Scientist: Which surface of the target, a putative bacterial endonuclease, does this nanobody cover? Both chains are numbered sequentially, without an antibody scheme.

Target: MKKSNVYLLTNKYNTVIYVGVTTDLVRRIYEHKTGVFRGFSYRYNCTKLVYYEEYSNMDMAIEREKQIKAGNRRRKEYLIRSTNPEWVDLAKEWLFPYV

Starting nanobody: QVQLAESGGGLVQAGGSLRLSCAASGRTLSSYLMGWFRQAPGKERDFVAGINWSTGSTYYADSVKGRFTITRDNYKNTLYLQMDSLKPEDTAVYYCKGVDLSNPGPNQEIVWGQGTLVTVSS

This is the structural model for those sequences.
Amino acid sequence: MKKSNVYLLTNKYNTVIYVGVTTDLVRRIYEHKTGVFRGFSYRYNCTKLVYYEEYSNMDMAIEREKQIKAGNRRRKEYLIRSTNPEWVDLAKEWLFPYV
Amino acid sequence: QVQLAESGGGLVQAGGSLRLSCAASGRTLSSYLMGWFRQAPGKERDFVAGINWSTGSTYYADSVKGRFTITRDNYKNTLYLQMDSLKPEDTAVYYCKGVDLSNPGPNQEIVWGQGTLVTVSS
């Protein structure tokens, strides 16, 4: 079974939250930080990784992504604060420096 | 807890090659993001190359693309860096780093080796 992740990105000021899903979290975060991925998160400068969960398959991750997207901002903030109350970039030590 | 030990550093002439090894002990690396960093005297530690152990995806600093190759051997639990076409500016202490991706948050395990010196003479 392929492992998959649901993840939350935010901008520098923590004002916009992007929800995504992927089968390769490290590659996907690299793409967000370097501007290769030109969707919503690029438009709003969402490159700070503030939360992620792992699932044993992609179907479960997609369902979780939909659940999180449907929730309001307070619910997303609750998820983030549960493991990352300081809203630090969880990918800070992941090989490449922040830009 | 994983422990990392680098080897393979030494003195080599410009244009030469070296192969660095980073042996891991204590745990398998299946959930790790692994990489090589280097620190020249008076400089900050710079990213060189990385590999996501589970997916095999690789990443390179622009300064080493086409000259360096990162690989892994899952049986030996060992990370490698093949360094070809070496230049004097590649002179540095090379460090192996591991990040355990399975445990997000501020307590995520990050492990460094002790480093191996590479000196490239002109």

Colleague: It covers a patch formed by a helix, a strand and the loops near the C terminus. On the target, V26, Y52, W94 and L95 offer hydrophobic surface, bordered by acidic D24 and E93. Every structure and outcome here is predicted, not measured. Each mutant is compared with the baseline, the best design so far.

Scientist: Binder Y59, in CDR2, rests on target V26 and R27 and hydrogen-bonds to the R27 backbone. How would you characterise Y59K?

Colleague: Predicted binding is greatly impaired, with no reliable pose. Lysine probably cannot replace the ring's broad contact, and it brings positive charge near an arginine.

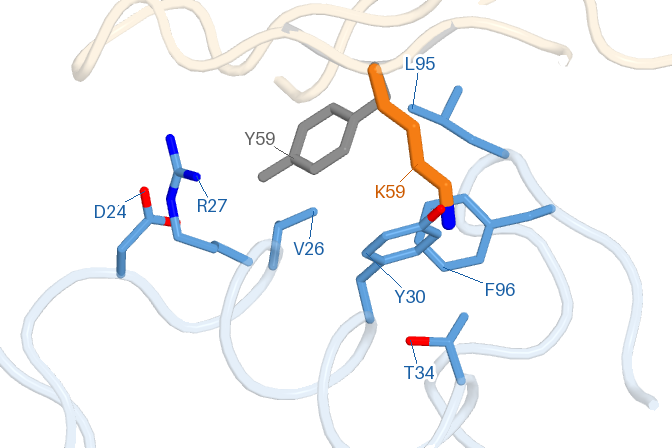
Y59K overlaid on the baseline pose near target V26, R27 and Y30, with the old side chain gray, the new one orange and target residues blue. In every panel, a dashed line is a polar contact in that particular model; the description keeps to bonds found in a majority of the models.

Scientist: Binder L101, in CDR3, packs against target V26 and W94, and its backbone bonds to Y52. Should we expect L101N to help?

Colleague: No, expect a decline. Asparagine only grazes V26 and W94, and binder Q108 loses its bond to target Y52. A polar amide seems ill suited to this greasy spot.

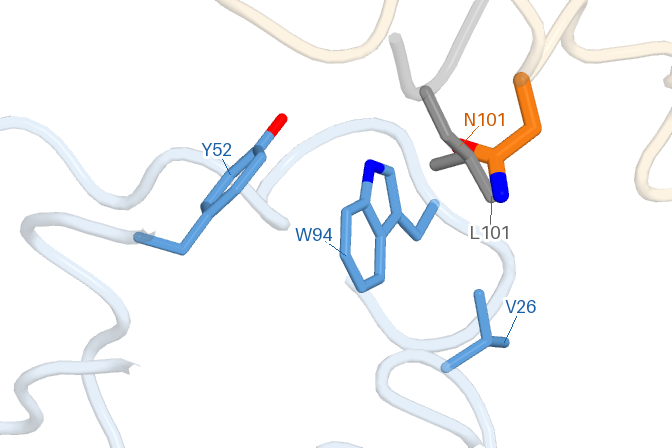
L101N beside target V26, Y52 and W94.

Scientist: Binder K97, in CDR3, forms a salt bridge with target E93 and bonds to its backbone. Briefly, K97G and binding?

Colleague: It sharply impairs predicted binding, and the pose becomes uncertain. Glycine can supply neither interaction, which suggests that lysine is an anchor.

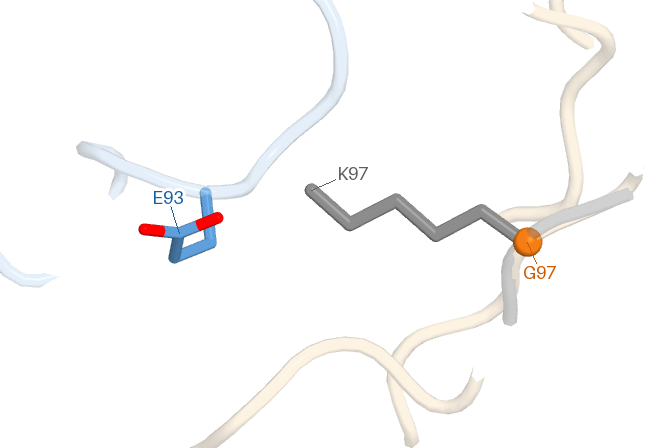
K97G overlaid on the baseline pose near target E93.

Scientist: Binder T55, in CDR2, touches and hydrogen-bonds to target D24, while P106, in CDR3, grazes target T83. What about T55N+P106V?

Colleague: Predicted binding improves, making this the baseline. Asparagine keeps the D24 bond, and valine brushes target T83, N84 and V88. This mutant alone cannot say which replacement matters.

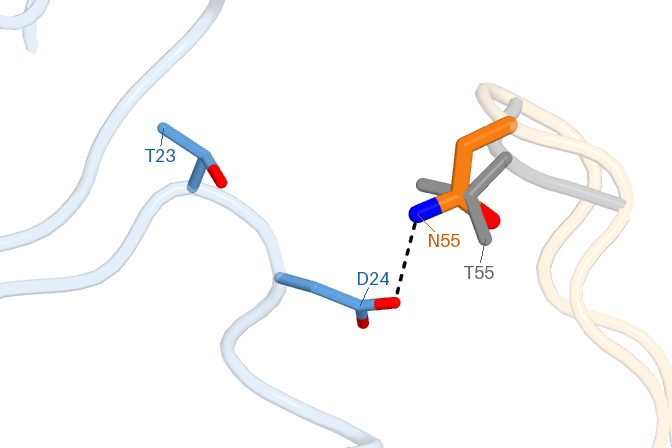
T55N beside target T23 and D24.

Scientist: Binder N55 now bonds to target D24. Would reverting it, N55T, help?

Colleague: No, expect no meaningful change. Threonine rests against D24 without that bond. Since V106 remains, P106V probably supplied the earlier gain. The baseline keeps N55.

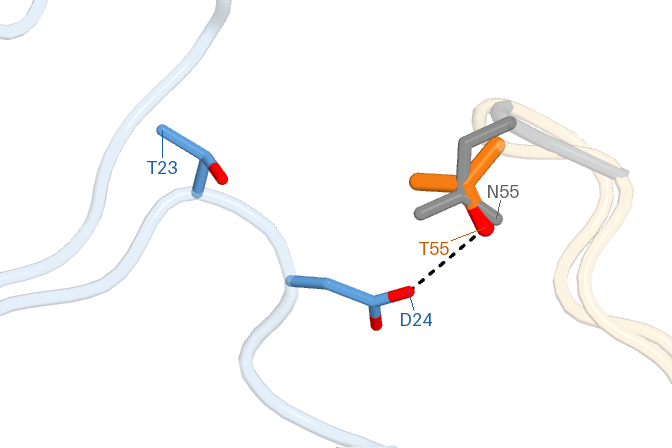
N55T beside target T23 and D24.

Scientist: Binder L33, in CDR1, packs against target V26, W94 and L95, and N52, in CDR2, skims D24 and V26. What does L33F+N52Q do?

Colleague: It impairs predicted binding. Phenylalanine adds target F96 and glutamine settles on V26, but binder L101 loses V26. The larger side chains may crowd this patch, though neither can be singled out.

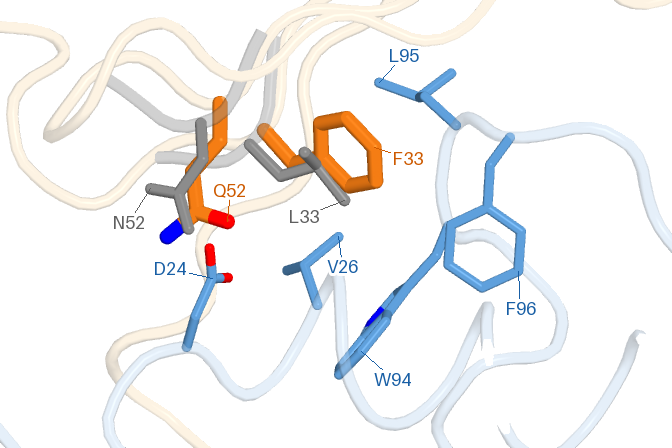
L33F+N52Q near target D24, V26, W94, L95 and F96.

Scientist: Binder K97 pairs with target E93, and L101 contacts V26, W94 and Y52. How would you characterise K97I+L101F?

Colleague: Predicted binding is severely impaired, with no dependable pose. Losing the salt bridge could suffice, as K97G suggests, so the phenylalanine's effect remains unknown.

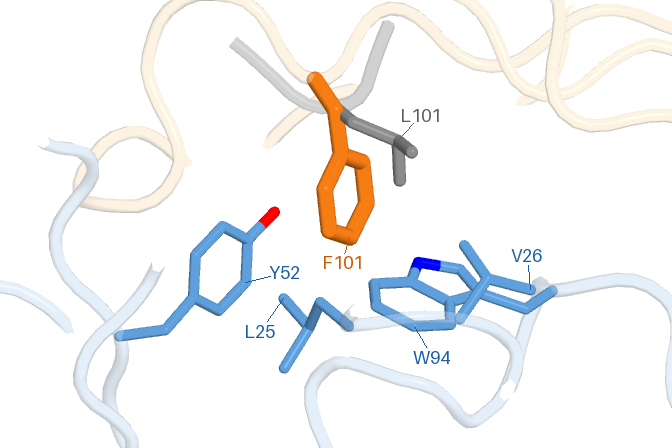
L101F overlaid on the baseline pose near target V26, Y52 and W94.

Scientist: Binder L33 sits against target V26, W94 and L95. Should L33M improve things?

Colleague: Yes, improvement is expected, and it joins the baseline. Methionine keeps all three partners, while binder Y59 gains target Y30 and binder L101 loses V26. A flexible, unbranched chain may let the surfaces settle together better.

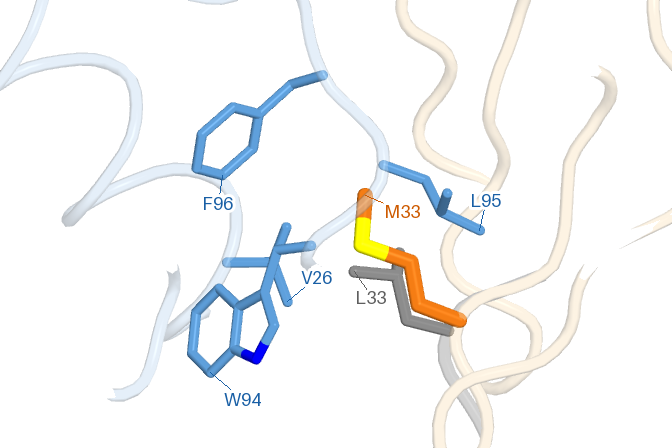
L33M beside target V26, W94, L95 and F96.

Scientist: Binder G105, in CDR3, lightly touches target T83 and L90. Briefly, G105T?

Colleague: No real effect is predicted, so glycine stays. Threonine packs against T83, and binder Q108 gains bonds to target Y52 and W94. Extra contacts need not mean a better design.

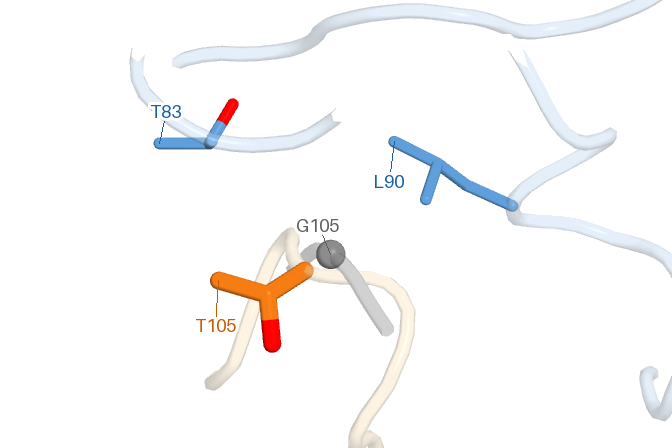
G105T beside target T83 and L90.

Scientist: Binder L101 now lies on target W94, its backbone still bonded to Y52. What happens with L101P?

Colleague: Predicted binding is essentially unchanged, and leucine stays. Proline preserves both contacts. Considering asparagine too, the position seems to need nonpolar contact rather than leucine specifically.

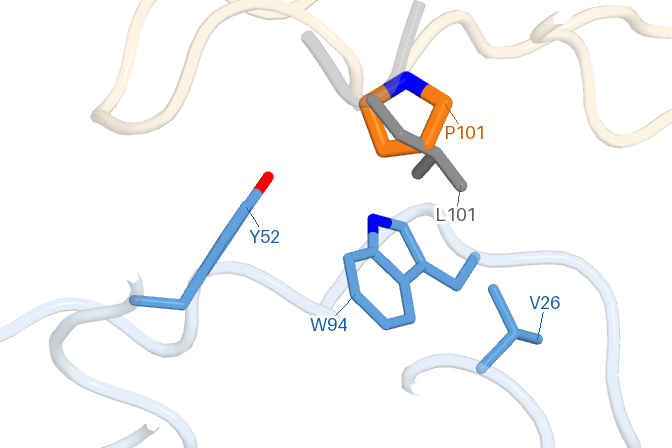
L101P beside target V26, Y52 and W94.

Scientist: Binder G35, in CDR1, just brushes target L95. Would G35R be an improvement?

Colleague: No, expect a steep decline, with no trustworthy pose. There is probably no room for a long, charged side chain beside L95.

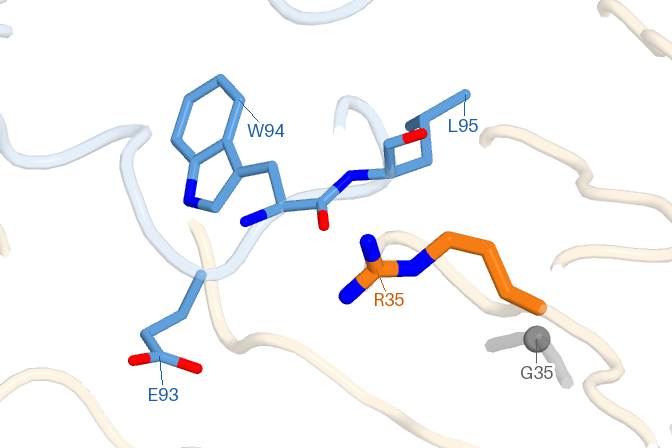
G35R near target E93, W94 and L95.

Scientist: And G35A, at that same light contact with target L95?

Colleague: It also greatly impairs predicted binding. Alanine makes no lasting target contact, and binder M33 loses target W94. Even a methyl group seems to disturb the fit.

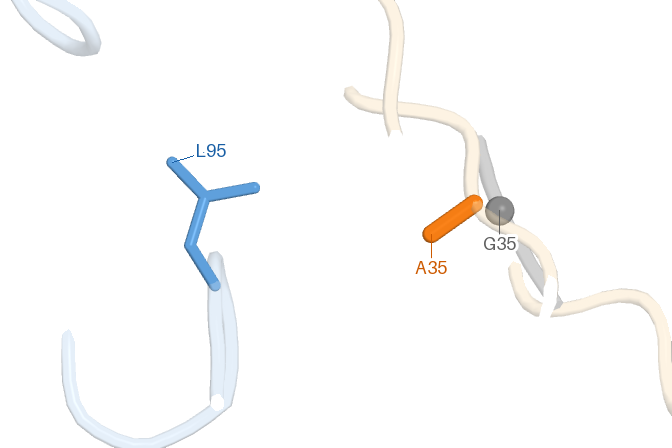
G35A near target L95.

Scientist: Binder N55 bonds to target D24, and P104, in CDR3, rests on target Y52. How would you characterise N55Y+P104M?

Colleague: Predicted binding is impaired. Tyrosine packs against target K2 and D24 and bonds to the K3 and T23 backbones, while methionine keeps Y52. Those contacts don't explain the decline, though losing proline could loosen the loop.

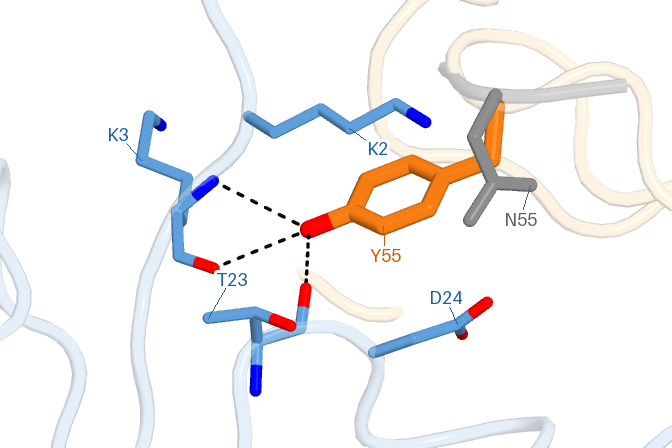
N55Y beside target K2, K3, T23 and D24.

Scientist: Binder S31, in CDR1, grazes target K3, and I110, in CDR3, lies against target E93. Should S31D+I110M help?

Colleague: No, expect a decline. Aspartate forms a salt bridge with K3 but also approaches target E54, and repulsion may offset the attraction. Methionine still touches E93. Either replacement could be responsible.

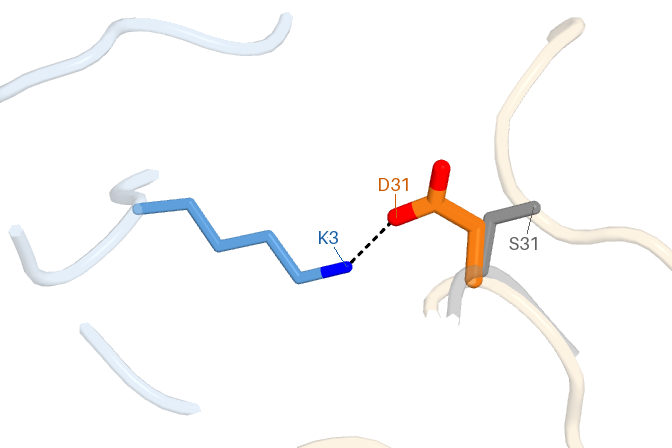
S31D beside target K3.

Scientist: From those same contacts with target K3 and E93, what about S31Y+I110D?

Colleague: It heavily impairs predicted binding. Tyrosine packs against K3, aspartate sits near E93, and binder M33 loses target W94. Repulsion between the acids is plausible, but isn't isolated here.

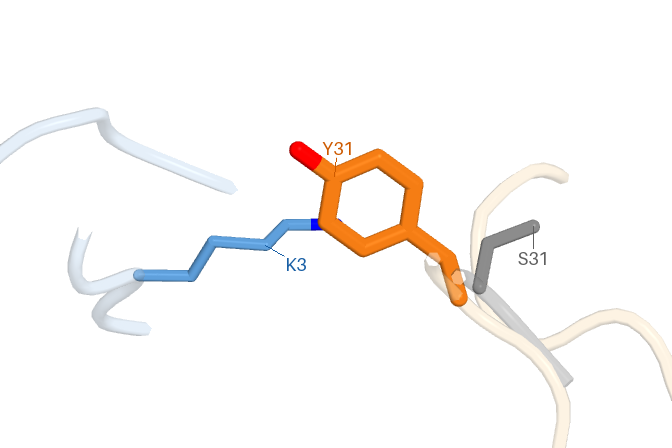
S31Y beside target K3.

Scientist: Binder N103, in CDR3, has no lasting target contact. How does N103R fare?

Colleague: Predicted binding improves, giving a new baseline. Arginine makes no lasting contact either, but binder V106 gains a backbone-to-backbone hydrogen bond with target T83 and packs against P85. The benefit may come indirectly, through loop shape.

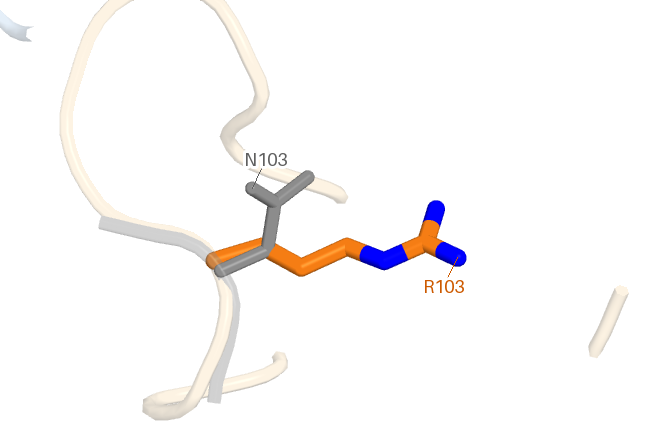
N103R, with no target residue close enough to draw.

Scientist: Binder M33 contacts target V26, W94 and L95, and P104 contacts Y52. Would M33L+P104V help?

Colleague: No, expect a large decline. Both keep their partners, but binder Y59, K97 and V99 lose packing against target Y30, L95 and E93, respectively. That suggests a broader shift in fit.

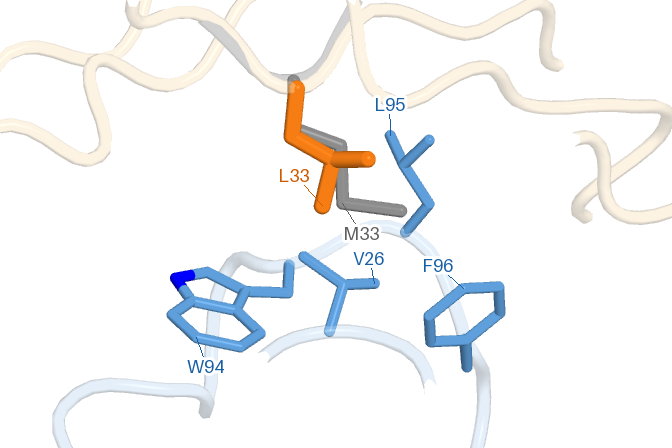
M33L, from the double mutant, beside target V26, W94, L95 and F96.

Scientist: Briefly, M33L alone, against those same three target residues?

Colleague: It impairs predicted binding, though less severely. Leucine keeps all three, but binder V99 loses target E93 and binder V106 loses P85. This supports methionine's advantage and suggests that P104V deepened the previous loss.

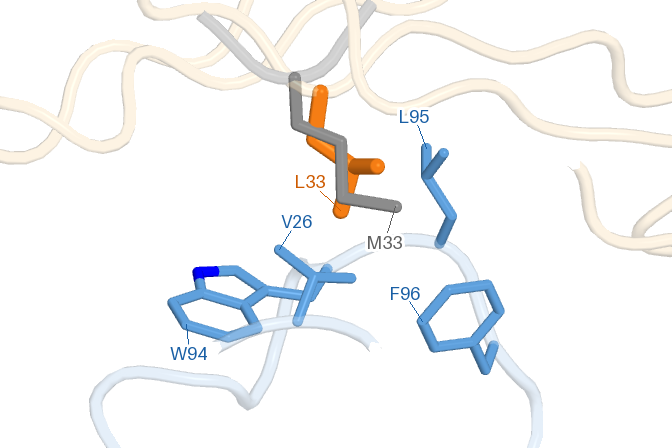
M33L beside target V26, W94, L95 and F96.

Scientist: Binder P104 rests on target Y52, while N107, also in CDR3, has no stable target contact. How would you characterise P104V+N107S?

Colleague: Predicted binding is impaired. Valine keeps Y52 and serine makes no stable contact, but binder V106 loses target P85. Proline may hold the loop in shape, although it is never replaced alone.

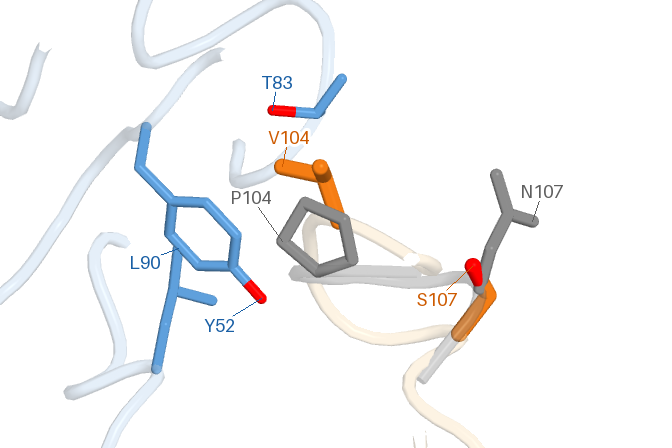
P104V+N107S near target Y52, T83 and L90.

Scientist: Which design is best overall?

Colleague: The one carrying L33M+T55N+N103R+P106V. It is predicted to bind far better than the starting nanobody, with a confidently modelled interface.

Its sequence is: QVQLAESGGGLVQAGGSLRLSCAASGRTLSSYMMGWFRQAPGKERDFVAGINWSNGSTYYADSVKGRFTITRDNYKNTLYLQMDSLKPEDTAVYYCKGVDLSRPGVNQEIVWGQGTLVTVSS

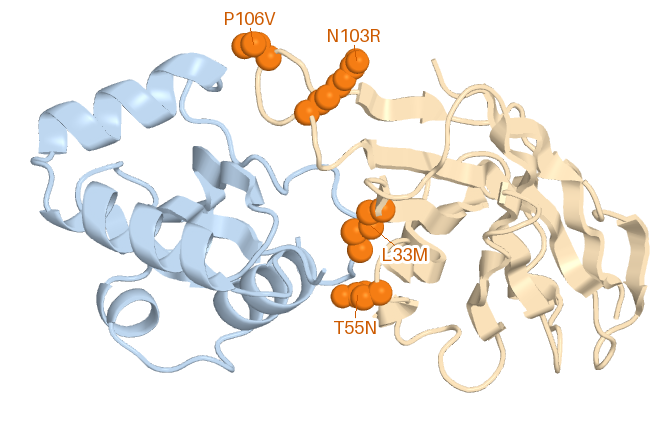
The final complex, with the target pale blue, the binder pale orange and side chains that differ from the start as orange spheres.

Scientist: So what does this target want from a binder?

Colleague: The predictions favor hydrophobic cover over target V26, W94 and L95, with methionine at binder position 33, framework F37 and F47 against L95, and a nonpolar residue such as leucine or proline at 101. They favor binder Y59 against the target helix and binder K97 paired with target E93. At binder position 55, asparagine or threonine suits target D24. In CDR3, they favor arginine at 103, valine at 106 beside target T83 and P85, and probably proline at 104 against target Y52.

They disfavor replacing binder G35, even with alanine, losing the ring at 59 or the charge at 97, and putting a polar amide at 101. With less certainty, they also argue against acidic binder residues near target E93 and extra bulk at binder positions 33 and 52 together.